The target is a DUF3000 domain-containing protein from Actinomycetes, possibly a single domain of it.

Target sequence: MPVDSEGDAFGRLILLHDPDGDDAWHGTLRLVAYIQADIDAALATDPLLPEVAWSWLVDALESRSEPFTALGGTVTSTSSVRYGDIAGPPRAHQLELRASWTAVTTDIRPHVEGFCEVLAYAAGLPPAGITQLEMRPGGSADKR

Starting nanobody (VHH), numbered sequentially along the chain: EVQLVESGGGLVQAGGSLRLSCVASGIIVEDSSLAWYRQPPGNERDWVATILGDLTEYADSVKGRFTVSRDNAKNTLYLQMNSLEPEDTATYYCWDFYSKIWGQGTLVTVSS

Here is the predicted structure of the unmutated complex.
């Protein structure tokens, strides 16, 4: 059986509540998502990679039929070089997705499931049963 | 499990054409974001082409000569390569963005 944890992605999902509502949100419940994933150099040169990553989120949210609105965000590709204590600096490439959207109802579970699906795609794992709302640096282990 | 199997590589003379296939299982090609990459001998892997829904993009070095397409009934991604040049010599891989799975690759050798 292959290793079931690929700790090369990190995610965080925050729920914000303003009971009086917010015009920019068009509602009272806002989901704020952050995902960061390591990618190799060849993938970093693909100009459609940000659109692929964004489509993961759109598809995950839309496939669950739970209504949402005011979705927006960015996908950023970053290249880093490490200097100093390493002979020949390693290059690192990362993809970063930042998004927020408004839940139309109070049932946030489908939104959390959608976020976890996107995180699994970012980590290069198939979607799995999702029980983790918060992902921290160092990644979540596949618990199943 | 996701599996990608490339085929269709071989030896071809410069100016010739070749069609590569990537047969997928465990994903539905119609719904997937897929790409072709290549690794020339002794070099790093380079991006070739990506398909996402109706969107396609090609590396400048292959634009106008290569075409990516799908056959949904066969769950297969294709790369049609025309006007091949010796610089196109490489092992060609298909890639699934969702699972981050590479195929095993198929070798294309373009002789002058």
């Amino acid at each position: 059986m292959p290793v079931d944890s690929e700790g090369d992605a990190f995610g965080r999902l925050i729920l914000l509540h303003d009971p009086d509502g917010d015009d920019a949100w068009h509602g009272t419940l806002r989901l704020v998502a952050y995902i960061q994933a390591d990618i190799d150099a060849a993938l970093a040169t693909d100009p459609l990679l940000p659109e692929v990553a964004w489509s993961w989120l759109v598809d995950a949210l839309e496939s669950r039929s739970e209504p949402f609105t005011a979705l927006g965000g960015t996908v950023t590709s970053t290249s880093s070089v490490r200097y100093g204590d390493i002979a020949g600096p390693p290059r690192a490439h990362q993809l970063e997705l930042r998004a927020s959207w408004t839940a139309v109802t109070t049932d946030i579970r489908p939104h959390v499931e959608g976020f976890c699906e996107v995180l699994a795609y970012a980590a290069g794992l198939p979607p799995a049963g999702i029980t983790q709302l918060e992902m921290r640096p160092g990644g979540s282990a596949d618990k199943r | 499990e996701v599996q990608l199997v490339e085929s269709g590589g071989g030896l071809v003379q410069a100016g010739g054409s070749l069609r590569l296939s990537c047969v997928a299982s465990g994903i539905i090609v119609e719904d997937s974001s897929l790409a072709w990459y290549r690794q020339p001998p002794g070099n790093e892997r380079d991006w070739v082409a990506t398909i996402l829904g109706d969107l396609t993009e090609y590396a400048d070095s292959v634009k106008g000569r290569f075409t990516v397409s799908r056959d949904n009934a066969k769950n297969t991604l294709y790369l049609q390569m025309n006007s091949l040049e010796p610089e196109d010599t490489a092992t060609y891989y298909c890639w699934d963005f969702y699972s981050k799975i590479w195929g095993q690759g198929t070798l294309v050798t373009v002789s002058s």

All structures and binding effects described here were computed, and none was measured.

The Y98L mutant, altered in CDR3, was predicted to bind on par with its parent, the starting design. Y98 had rested against the target's W56 and Y121 and made a hydrogen bond to its D59. Leucine kept the contacts with the aromatic rings in a shifted pose, but had no hydroxyl to offer D59. Nonpolar bulk therefore seemed to matter more here than the hydrogen bond. The parent kept Y98.

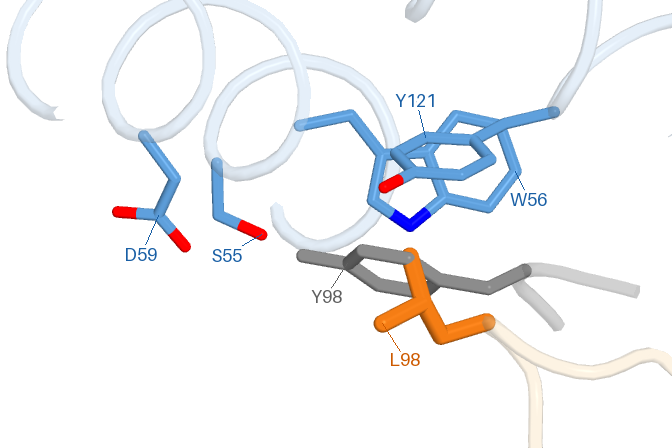
Y98L beside the target's S55, W56, D59 and Y121, with the old side chain in gray, the new one in orange and the target's residues in blue. Here and below, any dashes link polar atoms that lie close in one sampled model; the text goes by what most predictions agree on, which may be fewer bonds.

With G53R in CDR2, the modelled association with the target improved. Glycine had made no steady contact, whereas arginine reached the target's D59 and formed a salt bridge. The pose also shifted: the binder's Y98 gained a hydrogen bond to the target's Y121 and a contact with P127, and the binder's W102 met the target's P2. A long, positive side chain suits an exposed carboxylate, although the gain may have owed as much to the repositioning as to the charge pair. G53R was carried forward.

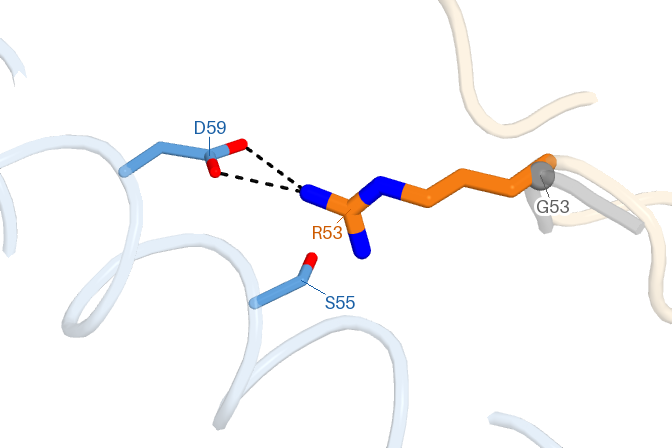
G53R with the target's S55 and D59.

Mutant L52V, also in CDR2, preserved the predicted binding. Leucine had lain against E51 and V52 on a target helix. The shorter valine was modelled in a different pose altogether, next to the target's A42 and D46. Because the whole binder had moved, the tie said little about how valine would fit the original site. The parent was unchanged.

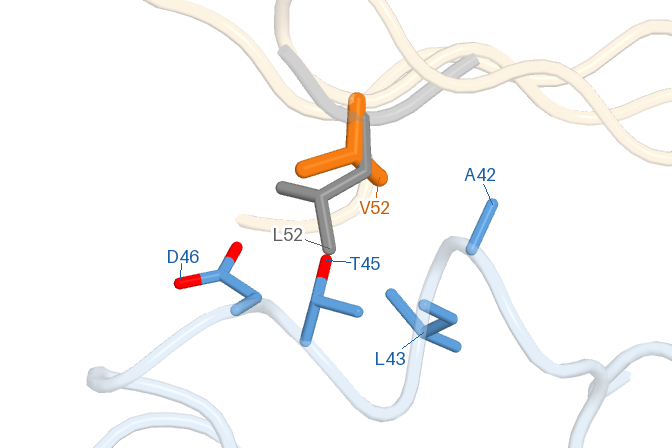
L52V with the target's A42, L43, T45 and D46, the old binder laid onto the new pose.

The expected effect of K100R, in CDR3, on affinity was detrimental. Lysine had touched the target's G124 and donated a hydrogen bond to the backbone of A122. Arginine kept that bond and also reached the backbone of D38, but no longer lay against G124. Elsewhere, the binder's T50 lost its packing with the target's D46, and Y98 lost its hydrogen bond to Y121. The larger charged group may have found its new partner at the expense of the fit around it. The mutation was dropped.

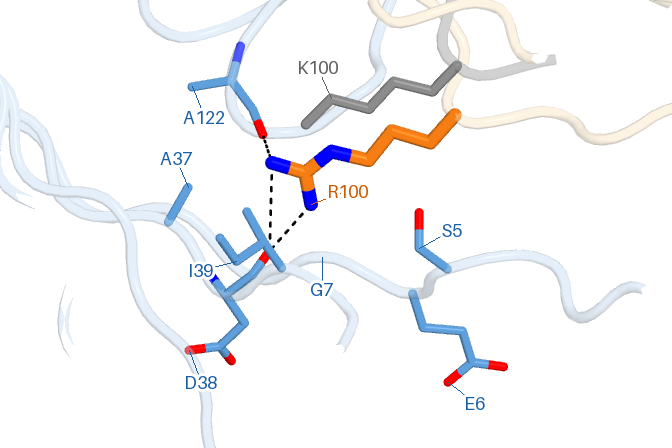
K100R with nearby target residues, including A37, D38, I39 and A122.

If tested, the CDR3 mutant F97Y would be expected to come out ahead of its parent. Phenylalanine had sat in a hydrophobic patch formed by the target's L43, L49 and V52. Tyrosine kept those contacts and added a hydrogen bond to D46. As the pose shifted, the binder's L55 met the target's E51 and Y98 settled against W56, while the contacts of Y98 with P127, W102 with P2 and K100 with the A122 backbone disappeared. Tyrosine probably suited this spot because its ring covered the nonpolar patch while its hydroxyl found a carboxylate at the edge. F97Y joined G53R in the parent.

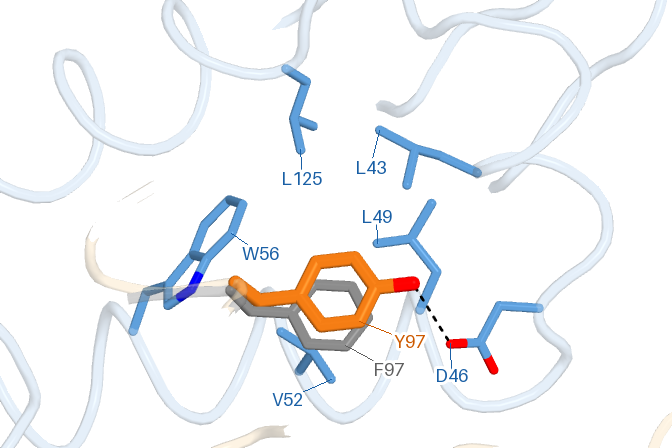
F97Y with the target's L43, D46, L49, V52, W56 and L125, the old binder laid onto the new pose.

With L52H in place, the binder was predicted to outperform its parent by a wide margin. Histidine retained leucine's contacts with the target's E51 and V52, and added hydrogen bonds to S55 and to the backbone of E51. The pose shifted, and the binder's W102 came to rest on the target's L43. This stretch of helix presents polar groups beside a nonpolar side chain, and an imidazole ring can serve both, which plausibly explains the large gain. L52H was kept.

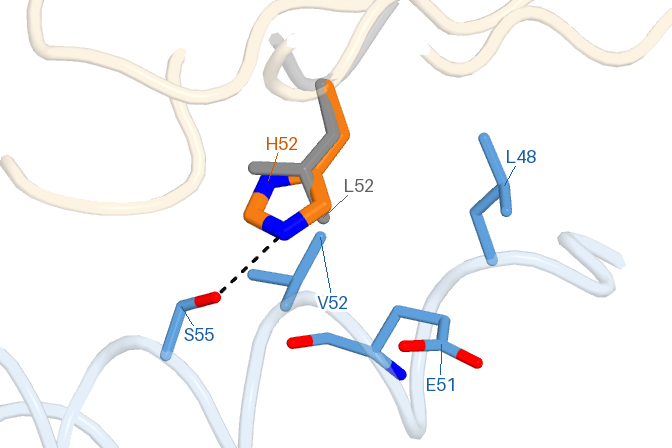
L52H with the target's L48, E51, V52 and S55.

For the S32Y mutant, in CDR1, computed binding was weaker than the parent's. Neither serine nor tyrosine made steady contact with the target. The losses appeared elsewhere: the binder's W47 gave up its hydrogen bond to the target's D46, and W102 left L43. The bulky ring may have disturbed the loop or the binder's seating, but the contacts did not show how. S32 stayed.

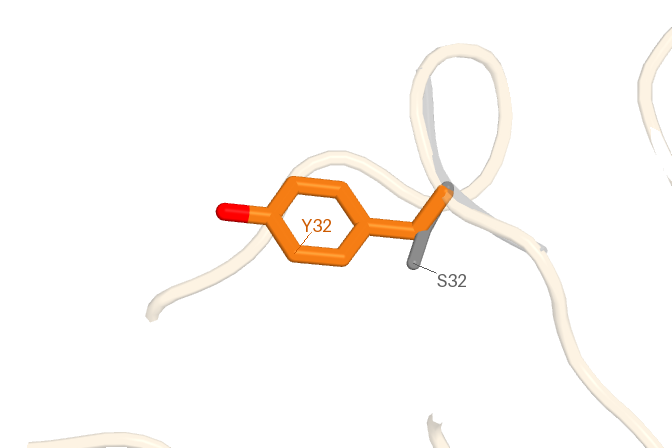
S32Y, with the old binder laid onto the new pose and no target residue close enough to be drawn.

With D31Y, one position earlier in CDR1, the predicted association held. Aspartate had no steady partner on the target, and tyrosine found none either. Exchanging a negative charge for an aromatic ring made no evident difference, as would be expected of a position outside the interface. The mutation was not adopted.

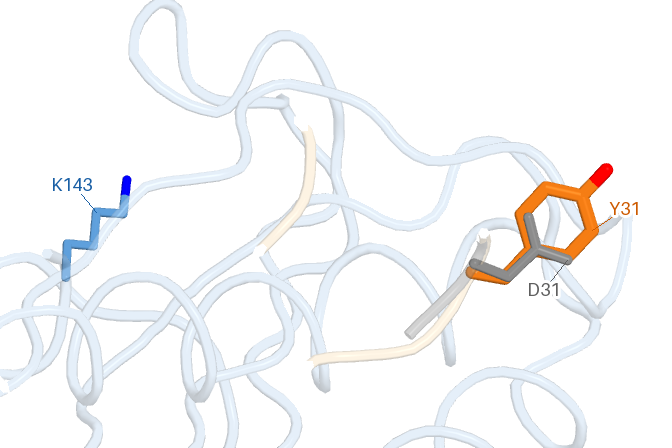
D31Y with the target's K143.

Mutant S33L, again in CDR1, sharply diminished the predicted binding. Serine had sat against the target's V52. With leucine, the complex could not be modelled with confidence, so there were no reliable new contacts to compare. Leucine might seem a natural partner for valine, but a likely reading is that the space there admitted only a small side chain. The parent kept S33.

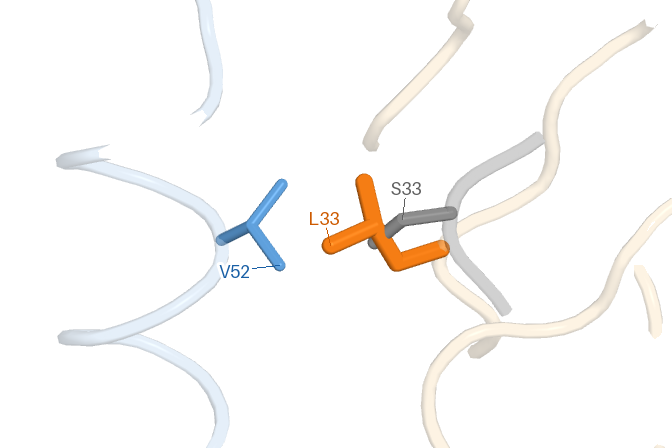
S33L with the target's V52.

The expected effect of K100L on affinity was beneficial. In this parent, the CDR3 lysine had lain against the target's W56 and Y121 and made a hydrogen bond to the Y121 backbone. Leucine gave up that bond and the W56 contact, and sat against Y121 and G124. Its neighbours adjusted as well. The binder's W95 moved from the target's L43 to P126, and Y97 gained a contact with L125 and a hydrogen bond from its own backbone to W56, while Y98 lost its packing with D59.

Taken with the arginine result, this suggested that the end of the target helix around Y121 and G124 preferred a compact nonpolar side chain to a long charged one, even one able to bond with the backbone. K100L was added to the parent.

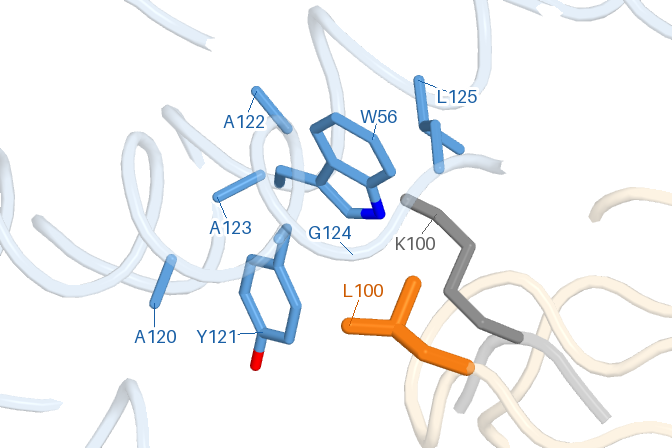
K100L with the target's W56 and its stretch from A120 to L125.

If tested, the CDR2 mutant L55V should come out level with its parent, according to the prediction. Leucine had touched the target's L48 and E51, and the shorter valine reached only L48. The E51 contact thus appeared dispensable, at least while a nonpolar side chain still covered L48. L55 was retained.

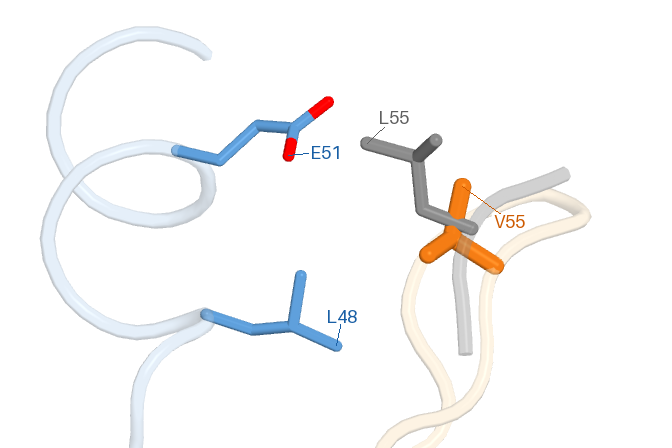
L55V with the target's L48 and E51.

With E57A in place, the binder matched its parent in predicted binding. This CDR2 glutamate had leaned on the target's P47 and L48 without forming a salt bridge or hydrogen bond, and alanine touched the same residues. The useful part of the side chain was probably the portion nearest the backbone, with the carboxylate contributing little. The parent kept E57.

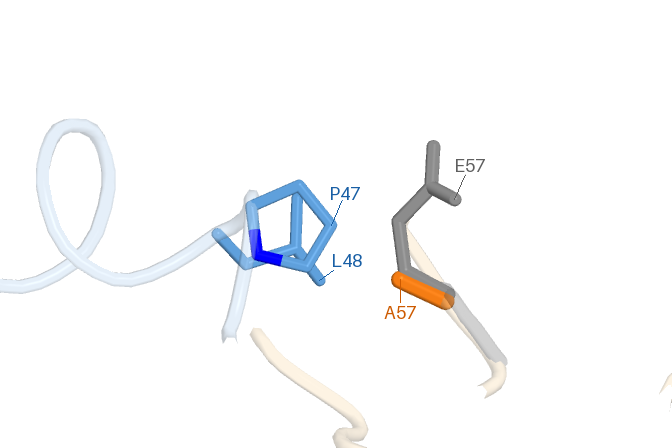
E57A with the target's P47 and L48.

For the R53Q mutant, computed binding was on par with the parent's. The CDR2 arginine's salt bridge to the target's D59 was replaced by a hydrogen bond from glutamine to S55. Positive charge was therefore not essential in this parent. Together with the earlier gain over glycine, this suggested that the position benefited from a polar side chain long enough to reach the helix, with either partner serving. R53 remained.

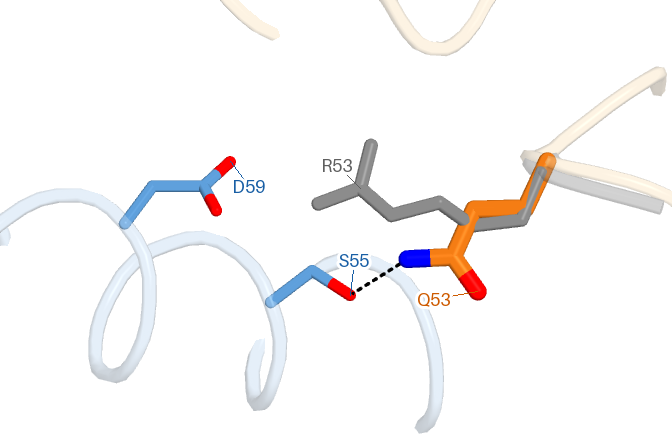
R53Q with the target's S55 and D59.

With T50I in CDR2, the modelled association deteriorated severely. Threonine had made a hydrogen bond to the target's D46 and nestled against D46 and L48. Isoleucine, also branched but larger and without a hydroxyl, touched P47 and L48 instead. The binder's W47 lost its own bond to D46 and bonded to the T45 backbone, while S33 came away from V52 and Y37 from L43.

The binder's Y37 did gain a hydrogen bond to D46, and Y97 pressed against that residue, but these did not compensate. The likely lesson was that the target's aspartate needed a small hydrogen-bond donor at this position, and that a nonpolar replacement unsettled the surrounding interface. T50 was kept.

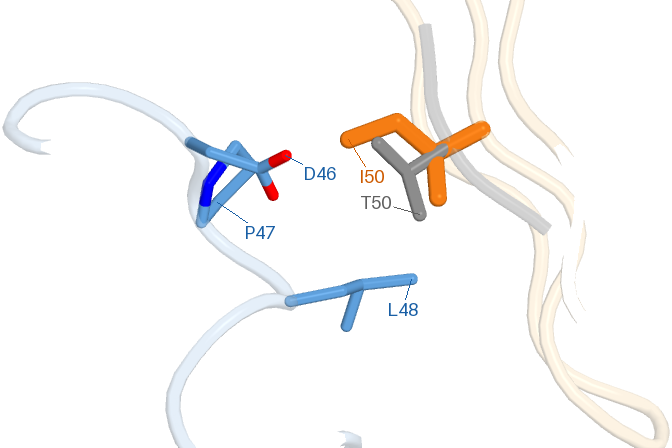
T50I with the target's D46, P47 and L48.

Mutant H52I diminished the predicted binding. In this parent, the CDR2 histidine had contacted the target's E51 and V52 and made a hydrogen bond to S55. Isoleucine kept the packing and extended it to L48, but could not bond to S55. The binder's R53 also lost its salt bridge to D59, while Y98 gained a contact with D59 and a hydrogen bond to the S55 backbone. Histidine had now been ranked above both leucine and isoleucine, which pointed to its polar ring as the advantage over hydrophobic contact alone. H52 stayed.

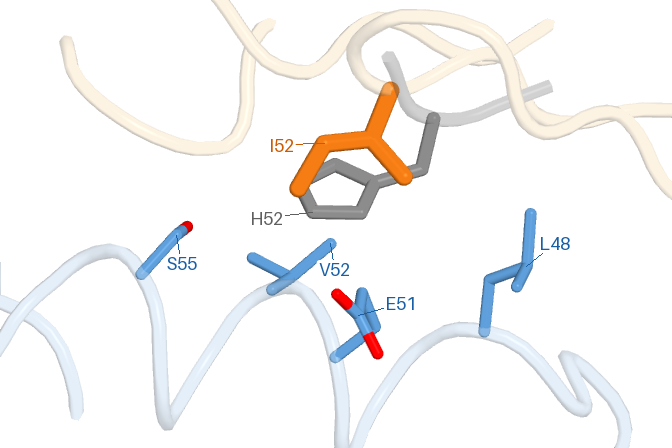
H52I with the target's L48, E51, V52 and S55.

The best design overall carried L52H, G53R, F97Y and K100L. It was predicted to bind far better than the starting nanobody, and its interface was modelled with confidence.

Final sequence: EVQLVESGGGLVQAGGSLRLSCVASGIIVEDSSLAWYRQPPGNERDWVATIHRDLTEYADSVKGRFTVSRDNAKNTLYLQMNSLEPEDTATYYCWDYYSLIWGQGTLVTVSS

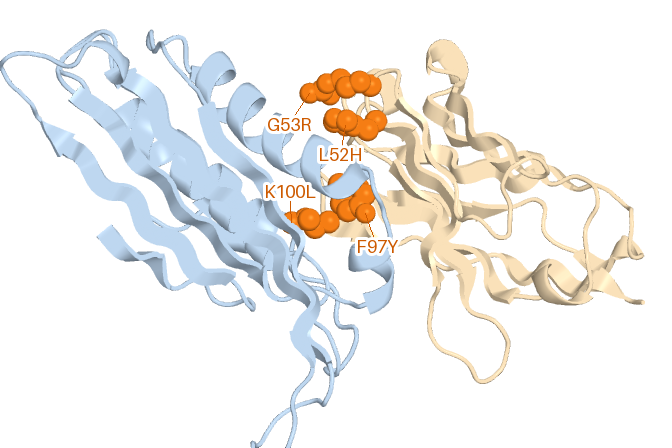
The whole final complex, with the target in pale blue, the binder in pale orange and the side chains that differ from the start as orange spheres.

For this target, the predictions favor a binder that covers the nonpolar surface while supplying hydrogen bonds to the polar groups along it. The target's loop residue D46 appeared central, accepting bonds from the binder's W47, T50 and Y97. Position 50 did best as a small hydroxyl-bearing residue, and position 97 as a tyrosine whose ring covered the target's L43, L49, V52 and L125. Along the helix from E51 to D59, the predictions favor histidine at binder position 52, bonding to S55, and a long polar residue such as arginine or glutamine at 53.

Toward the target's W56, Y121 and G124, they favor nonpolar bulk: tyrosine or leucine at binder position 98, and leucine at 100. The binder's Y37, W95 and W102 completed the cover over the target's A42, L43 and P126, though none was varied. Binder positions 31, 55 and 57 tolerated the substitutions tried, without gain. The predictions argue against a large side chain at 33 or 32, against arginine at 100, and against trading the hydrogen-bonding residues at 50 and 52 for purely hydrophobic ones.